# A nanobody against a spore coat protein U/FanG domain

The target is a bacterial protein containing a spore coat protein U/FanG domain, and the sequence here may cover just that domain. The site is made mostly of loops, with a few residues from strands.

Target sequence: MLLCLFLVGRAQAACTVSATGINFGVYDTFAVTPLDSTGSITVSCDRNPPTDVTVAIGPSGTSGGFTPRMMGQASRPGRLNYNLFTNASRNVIWGDGTGGTATVFLRKINRNHPETATIYGRIPPLQSVASGSYSDRLTVTITP

Starting nanobody: EVQLVESGGGLVQAGGSLRLSCVASGIIVSERSLAWYRQPPGNERDWVATIRLDLTAYADSVKGRFTVSRDNAKNTLYLQMNSLEPEDTATYYCWDQPNAIWGQGTLVTVSS

The predicted pose of the binder on its target:
């Protein structure tokens, strides 16, 4: 069972964003510990003087929300709950600032000094899902 | 039609206990992966506990204080919550993984 997240960045106002995908690897439906992984978002801005940027990650393309985010199968009904967090202890949901979710603030960005933030992902254990590939598509939005 | 109905929420003082129930219809709880999630005021839902067959798993924040269980004869999922803290204040939901279905939620308020 291969689990992948696809992040699509939206550029704004002389800034660009790139993101790694997040590959959780294989999910064992009988494991009793969360399956954790990481990814990153890098922001580069052609600004002088340097600018600060707010980074938001949108709702799940599968569930439509943050409650929680879901991965899905292409032509099958299987769904797998997951979420993305701003911190390593995975207790602050990275979203768009609504509904108690947080955004991430990156400072002093210019052409020569891009900044990178780490995405902390978690799939809760013991979810009973059909075998196959699961994925979700997310939009990353930057606001200078 | 699958339906999940939570109950047992209420107001309790810190250090107290509550047992939540989730009565299921349209599924057999002994055959499923069932979970509890909670949504604190002004926040999104987050995972609390899951039971699947004879296995259980818990979020770090509740481990040792909460116990998930089921009564197959009543087709009911339980969440026993002990040593409650104000941070446990939330609406609690049960979740049926195969059908991607939530219950309506039951509010737990823990006063200090």
């Amino acid at each position: 069972m291969l689990l992948c997240l696809f992040l699509v960045g939206r550029a704004q106002a002389a800034c660009t964003v790139s993101a790694t995908g997040i590959n959780f690897g294989v999910y064992d439906t009988f494991a009793v510990t969360p399956l954790d992984s990481t990814g990153s978002i890098t922001v580069s801005c052609d600004r002088n003087p340097p600018t600060d940027v707010t980074v938001a990650i949108g709702p799940s393309g599968t569930s439509g929300g943050f409650t929680p985010r879901m991965m899905g199968q292409a032509s099958r009904p299987g769904r797998l709950n997951y979420n993305l967090f701003t911190n390593a202890s995975r207790n602050v949901i990275w979203g768009d600032g609504t509904g108690g979710t947080a955004t991430v603030f990156l400072r002093k960005i210019n052409r020569n000094h891009p900044e990178t933030a780490t995405i902390y992902g978690r799939i809760p254990p013991l979810q009973s899902v059909a075998s196959g590939s699961y994925s979700d598509r997310l939009t990353v939005t930057i606001t200078p | 039609e699958v339906q999940l109905v939570e109950s047992g929420g209420g107001l309790v003082q810190a250090g107290g206990s509550l047992r939540l129930s989730c009565v299921a219809s349209g599924i057999i709880v002994s055959e499923r992966s069932l979970a509890w999630y909670r949504q604190p005021p002004g926040n999104e839902r987050d995972w609390v506990a899951t039971i699947r067959l004879d296995l259980t798993a818990y979020a770090d924040s509740v481990k040792g204080r909460f116990t998930v269980s089921r009564d197959n004869a009543k087709n009911t999922l339980y969440l026993q919550m002990n040593s409650l803290e104000p941070e446990d204040t939330a609406t609690y939901y049960c979740w049926d993984q195969p059908n991607a279905i939530w219950g309506q939620g039951t509010l737990v308020t823990v006063s200090s």

All structures here are predictions, and every effect on binding is computed from them rather than measured. Residues are numbered sequentially along each chain, not by an antibody scheme.

In the starting complex, the binder's CDR2 covers a largely hydrophobic patch formed by target F30, V32, P125 and L126, while S33 in CDR1 hydrogen bonds to the L126 backbone. In CDR3, W95 lies against target M70 and N81, and Q97 reaches from the R79 backbone to Q127, S128 and V129. The framework takes part too, with W47 against target P124 and P125.

Each step edits the incumbent, the best design so far. Edited residues are always the binder's.

## CDR2 and CDR1 at target F30 and L126

Step 1, R52→Y + L53→R, ranks higher than the start. R52 hydrogen bonds to target T29, including its backbone. Tyrosine gives up T29 but stays against F30, L126 and S128, and position 53 touches F30 as either leucine or arginine. An aromatic ring may suit this greasy patch better than a charge, though the two edits cannot be separated. Both are carried forward.

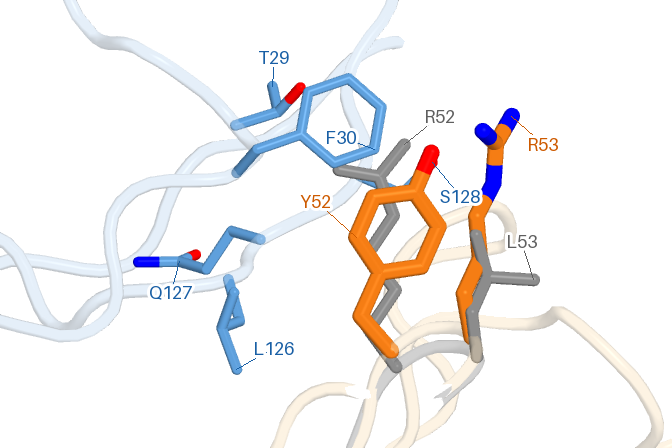
R52→Y + L53→R beside target T29, F30, L126 and S128, with old side chains gray, new ones orange and target residues blue. Only one of the repeated predictions is pictured each time, with dashes for its possible hydrogen bonds; only those that persist from model to model count as bonds in the text.

Step 2, S33→Y + A57→H, ranks far lower than the incumbent. Before the edits, S33 hydrogen bonds to the target backbone at L126 and S128, and A57 nestles against V32, P125 and L126. The variant cannot be placed reliably, so its contacts are unknown. Plausibly, at least one of these positions has no room for a ring.

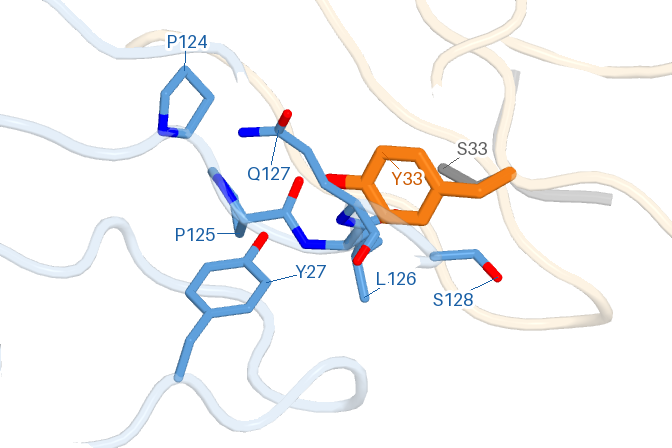
S33→Y laid onto the incumbent's pose, near target Y27 and P124 through S128.

With S33→V + T56→S, step 3 ranks far lower. Binder T56 only grazes target V32 and L126, so suspicion falls on position 33, where valine has no hydroxyl to offer the target backbone. There is no dependable pose in which to check this.

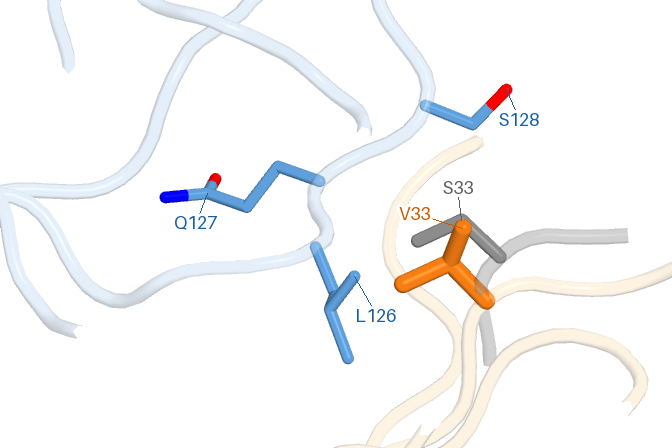
S33→V with target L126, Q127 and S128.

## CDR3 at target R79, with the CDR2 patch

Step 4 brings D54→S + A100→L, and the design ranks higher. Position 54 makes no consistent target contact before or after. Both alanine and leucine at 100 rest against target R79, and the longer leucine may cover more of the arginine's aliphatic stem, although removing the charge at 54 could also matter. Elsewhere, binder Y37 loses its packing against target N81. Both edits join the incumbent.

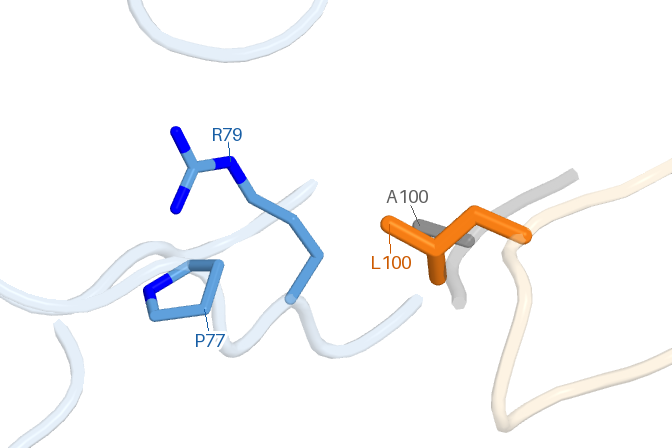
A100→L beside target P77 and R79.

In step 5, L55→Y + L100→F ranks far lower. L55 sits among target F30, V32 and L126, and L100 lies along R79. With rings in place of both leucines, the complex has no reliable arrangement. Aromatic residues would seem chemically reasonable at either spot, so the trouble may be size or shape.

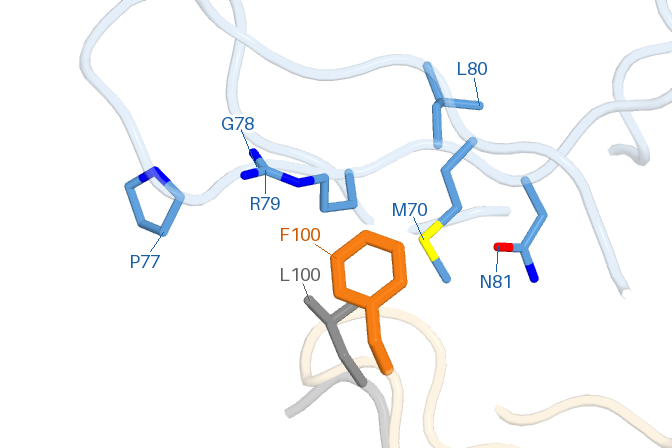
L100→F laid onto the incumbent's pose, near target M70, P77, R79 and N81.

Step 6, Y52→M + L100→V, also ranks far lower. Methionine keeps the tyrosine's contacts with target F30 and L126 but loses S128, while valine touches M70 instead of R79. Both substitutes are hydrophobic, which suggests that reaching the particular partner matters as well as being nonpolar. Either loss could account for the drop.

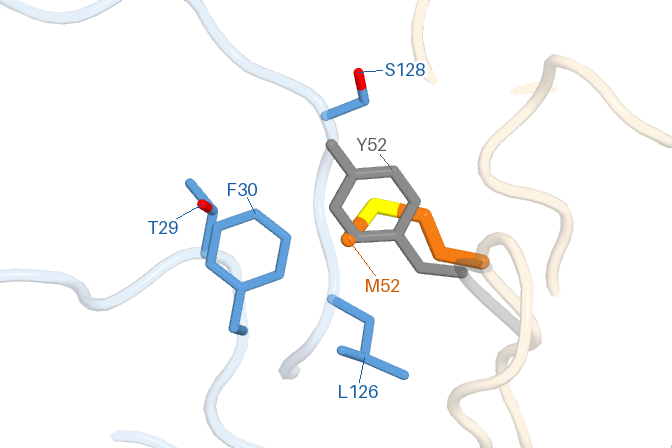
Y52→M with target T29, F30, L126 and S128.

## Around target S128

R32→N + P98→E, in step 7, ranks higher. P98 has no lasting contact with the target, whereas glutamate hydrogen bonds to S128, whose hydroxyl is a natural partner for a carboxylate. Position 32 makes no regular contact in either form. The new bond is the most visible explanation, but an indirect effect of N32 remains possible.

Both edits are kept. In the new incumbent, binder Y52 no longer lies against target L126, but it still touches F30 and S128 and also hydrogen bonds to S128.

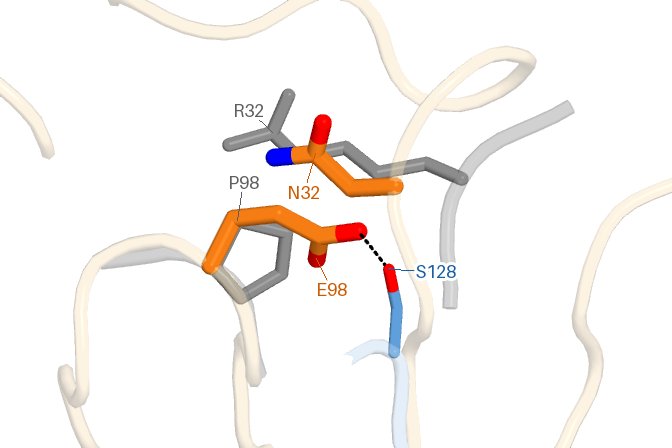
R32→N + P98→E, shown with target S128.

Step 8 pairs Y52→S + L55→Y and ranks far lower. Serine retains a hydroxyl but is probably too short to span target F30 and S128 as Y52 does, and tyrosine again replaces the leucine that meets F30, V32 and L126. The variant's placement is too uncertain to show which matters more.

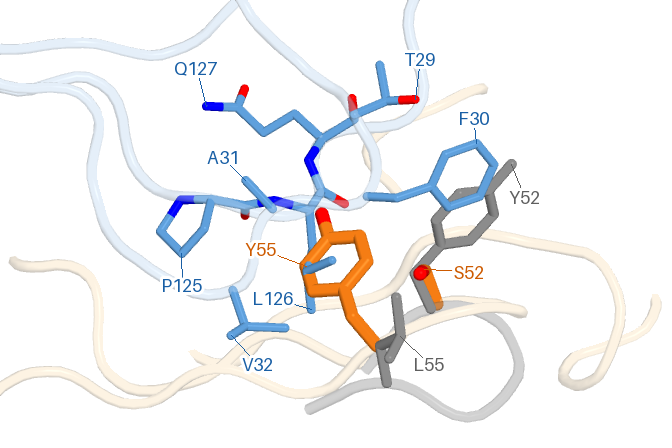
Y52→S + L55→Y laid onto the incumbent's pose, near target F30, V32 and L126.

At step 9, T50→M + Q97→N ranks far lower. In the incumbent, T50 touches target L126, and Q97 hydrogen bonds to the R79 backbone while lying against Q127 and S128. No trustworthy pose emerges for the variant. Asparagine, one methylene shorter, may fall short of that backbone, or methionine may crowd L126.

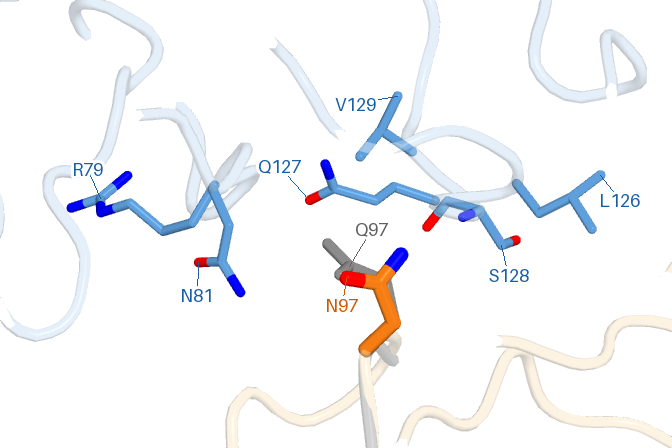
Q97→N laid onto the incumbent's pose, near target R79, Q127 and S128.

## Target R79 and the surface around F30 and L126

Step 10, R53→N + L100→K, ranks far lower. Where R53 rests against target F30, asparagine only brushes it. Lysine at 100 still contacts R79, as leucine does, but brings a positive charge close to another. Thinner cover of F30 and repulsion from R79 are both plausible causes.

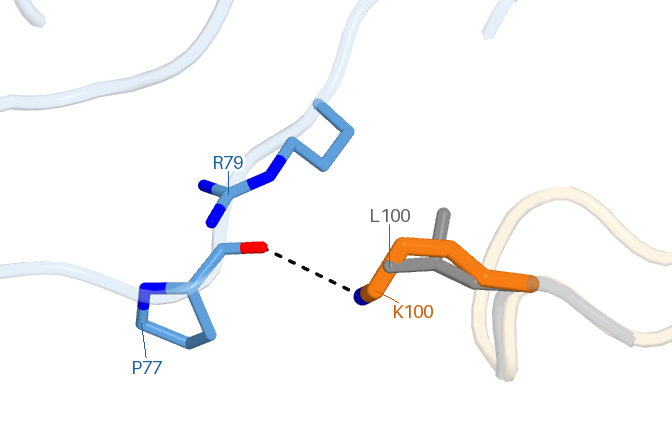
L100→K beside target P77 and R79.

With T50→I + L100→G, step 11 ranks far lower. Isoleucine extends the threonine's contact with target L126 to include P124 and P125, while glycine lets go of R79 and finds no other partner. The loss at 100, perhaps with a floppier CDR3, may outweigh any gain at 50. Alternatively, the isoleucine's extra contacts may reflect crowding.

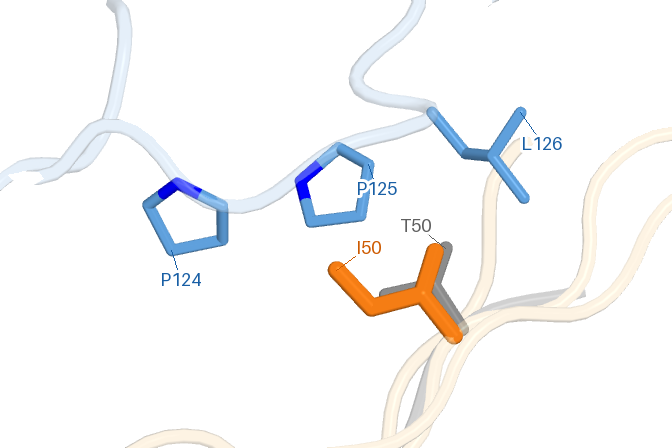
T50→I with target P124, P125 and L126.

Step 12 combines S33→N + T50→M and ranks far lower. The original residues converge on target L126, with S33 bonding to its backbone and T50 resting against it. The variant has no well-defined pose. Asparagine can hydrogen bond too, so the added length at one or both positions may be the difficulty.

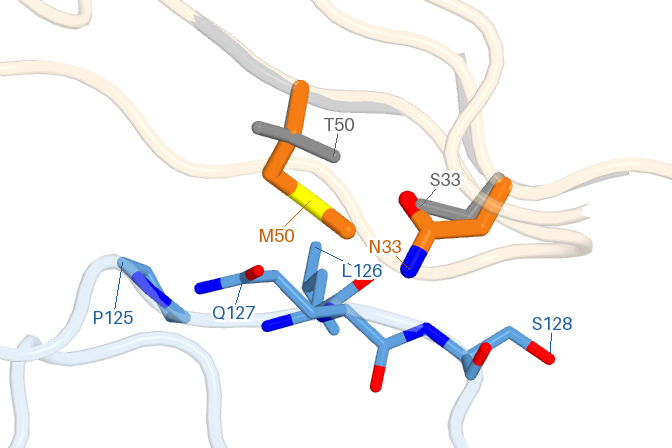
S33→N + T50→M laid onto the incumbent's pose, along target P125 through S128.

In step 13, Y52→V + L100→V ranks far lower. Valine has neither the ring that Y52 sets against target F30 nor a hydroxyl for S128, and at 100 it offers less reach toward R79. This reasoning rests on the old contacts, since the new ones cannot be read with confidence.

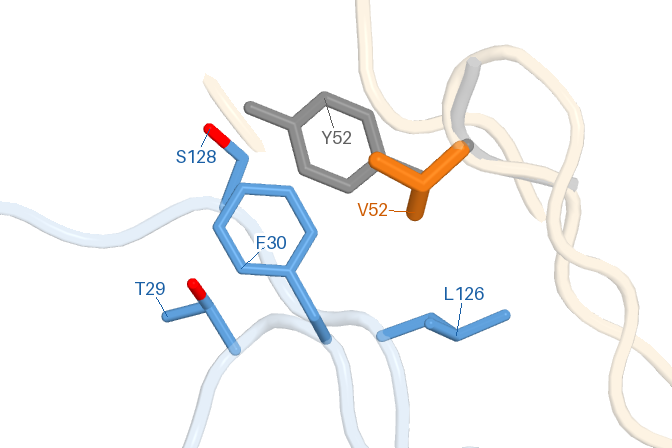
Y52→V laid onto the incumbent's pose, near target T29, F30, L126 and S128.

## CDR2 over target F30 and V32

Y52→F + L55→F, in step 14, ranks far lower. Phenylalanine at 52 keeps a ring for target F30, but its side chain cannot hydrogen bond to S128. At 55 it puts a flat ring where a branched leucine meets F30, V32 and L126. Without a reliable pose, the missing hydroxyl and the altered shape both remain candidates.

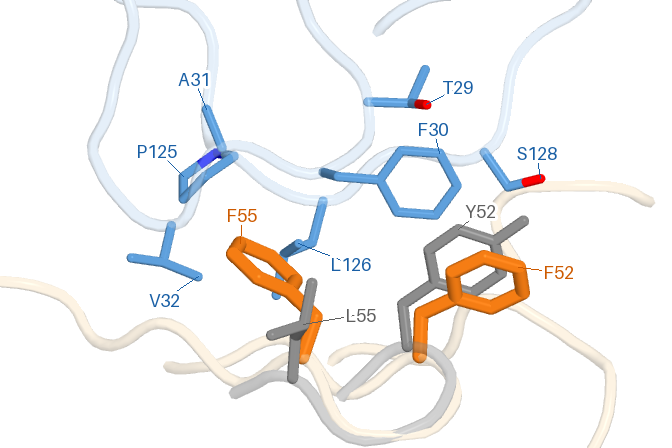
Y52→F + L55→F laid onto the incumbent's pose, near target F30, V32, L126 and S128.

Step 15, L55→W + T56→K, ranks far lower. The complex is again poorly defined. T56 only skims target V32 and L126, whereas L55 sits against both and against F30, so the bulky tryptophan seems the likelier cause. Every variant with an aromatic residue at 55 has dropped sharply, though each carries a second edit.

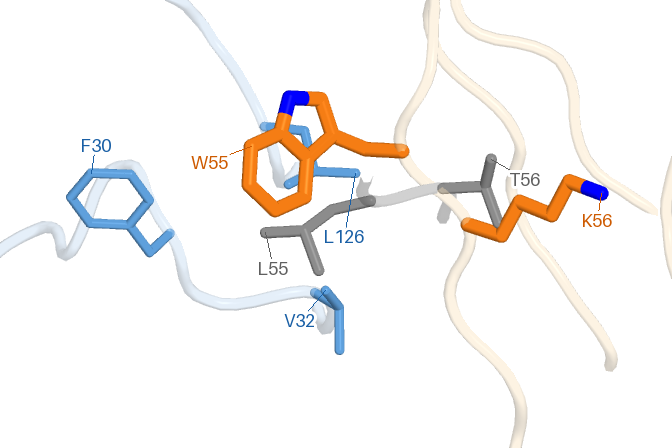
L55→W + T56→K with target F30, V32 and L126.

## Binder positions 33 and 50 beside target L126

Step 16 introduces T50→K + L100→V, and the design ranks far lower. Lysine puts a long, charged side chain where threonine meets the nonpolar target L126, and valine shortens the residue facing R79. Burying that charge would be expected to cost binding energy, but the variant's position is too doubtful to confirm that it is buried.

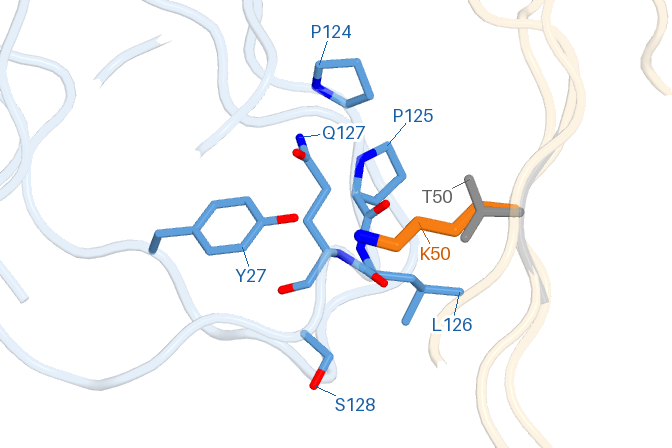
T50→K laid onto the incumbent's pose, near target Y27 and P124 through S128.

In step 17, S33→A + T50→V ranks far lower. Both edits remove a hydroxyl beside target L126 without adding appreciable bulk, and no convincing pose results. Crowding is an unlikely explanation here. Loss of the S33 hydrogen bond to the L126 backbone is the simplest reading, although T50 may have a role that its contacts do not reveal.

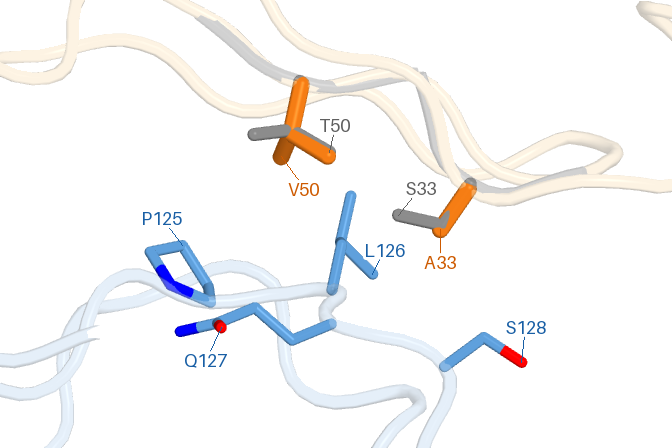
S33→A + T50→V laid onto the incumbent's pose, along target P125 through S128.

## The whole interface

The best design is the incumbent from step 7. It carries R32→N + R52→Y + L53→R + D54→S + P98→E + A100→L and ranks far higher than the start, with a confidently predicted interface.

Final nanobody: EVQLVESGGGLVQAGGSLRLSCVASGIIVSENSLAWYRQPPGNERDWVATIYRSLTAYADSVKGRFTVSRDNAKNTLYLQMNSLEPEDTATYYCWDQENLIWGQGTLVTVSS

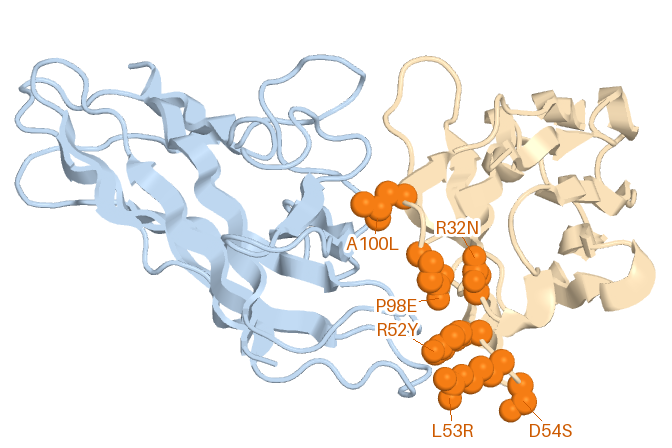
The whole final complex, with the target pale blue, the binder pale orange and side chains that differ from the start as orange spheres.

The framework supplies a broad part of this interface. Binder Y37 hydrogen bonds to target N81, and binder G42 and E44 pair backbone to backbone with target G100 and G99. E44 also bonds to target T67 and touches F66 and T101. Binder R45 meets target T67, W47 covers P124 and P125, and W102 lies against P68. These binder positions are never edited, and neither is W95 in CDR3, so their tolerance is unknown. Preferences elsewhere are inferences, because the edits always come in pairs.

Over the target's hydrophobic patch, the predictions favor tyrosine at binder position 52, with a ring for F30 and a hydroxyl for S128, along with a long side chain such as arginine at 53 and leucine at 55. Around target L126 they favor small binder residues: serine at 33 to bond to the backbone, threonine at 50 and alanine at 57. In CDR3 they favor glutamine at 97 to reach the target R79 backbone, glutamate at 98 to bond to S128, and leucine at 100 to lie along R79.

The changes to avoid, on these predictions, are added bulk at 33, 50 or 57, loss of the hydroxyl at 33 or 50, replacement of Y52, aromatic rings at 55, and shorter side chains at 53 or 97. At 100, designs with glycine, valine, phenylalanine or lysine all rank far lower, leaving an uncharged, medium-length aliphatic side chain as the favored partner for target R79.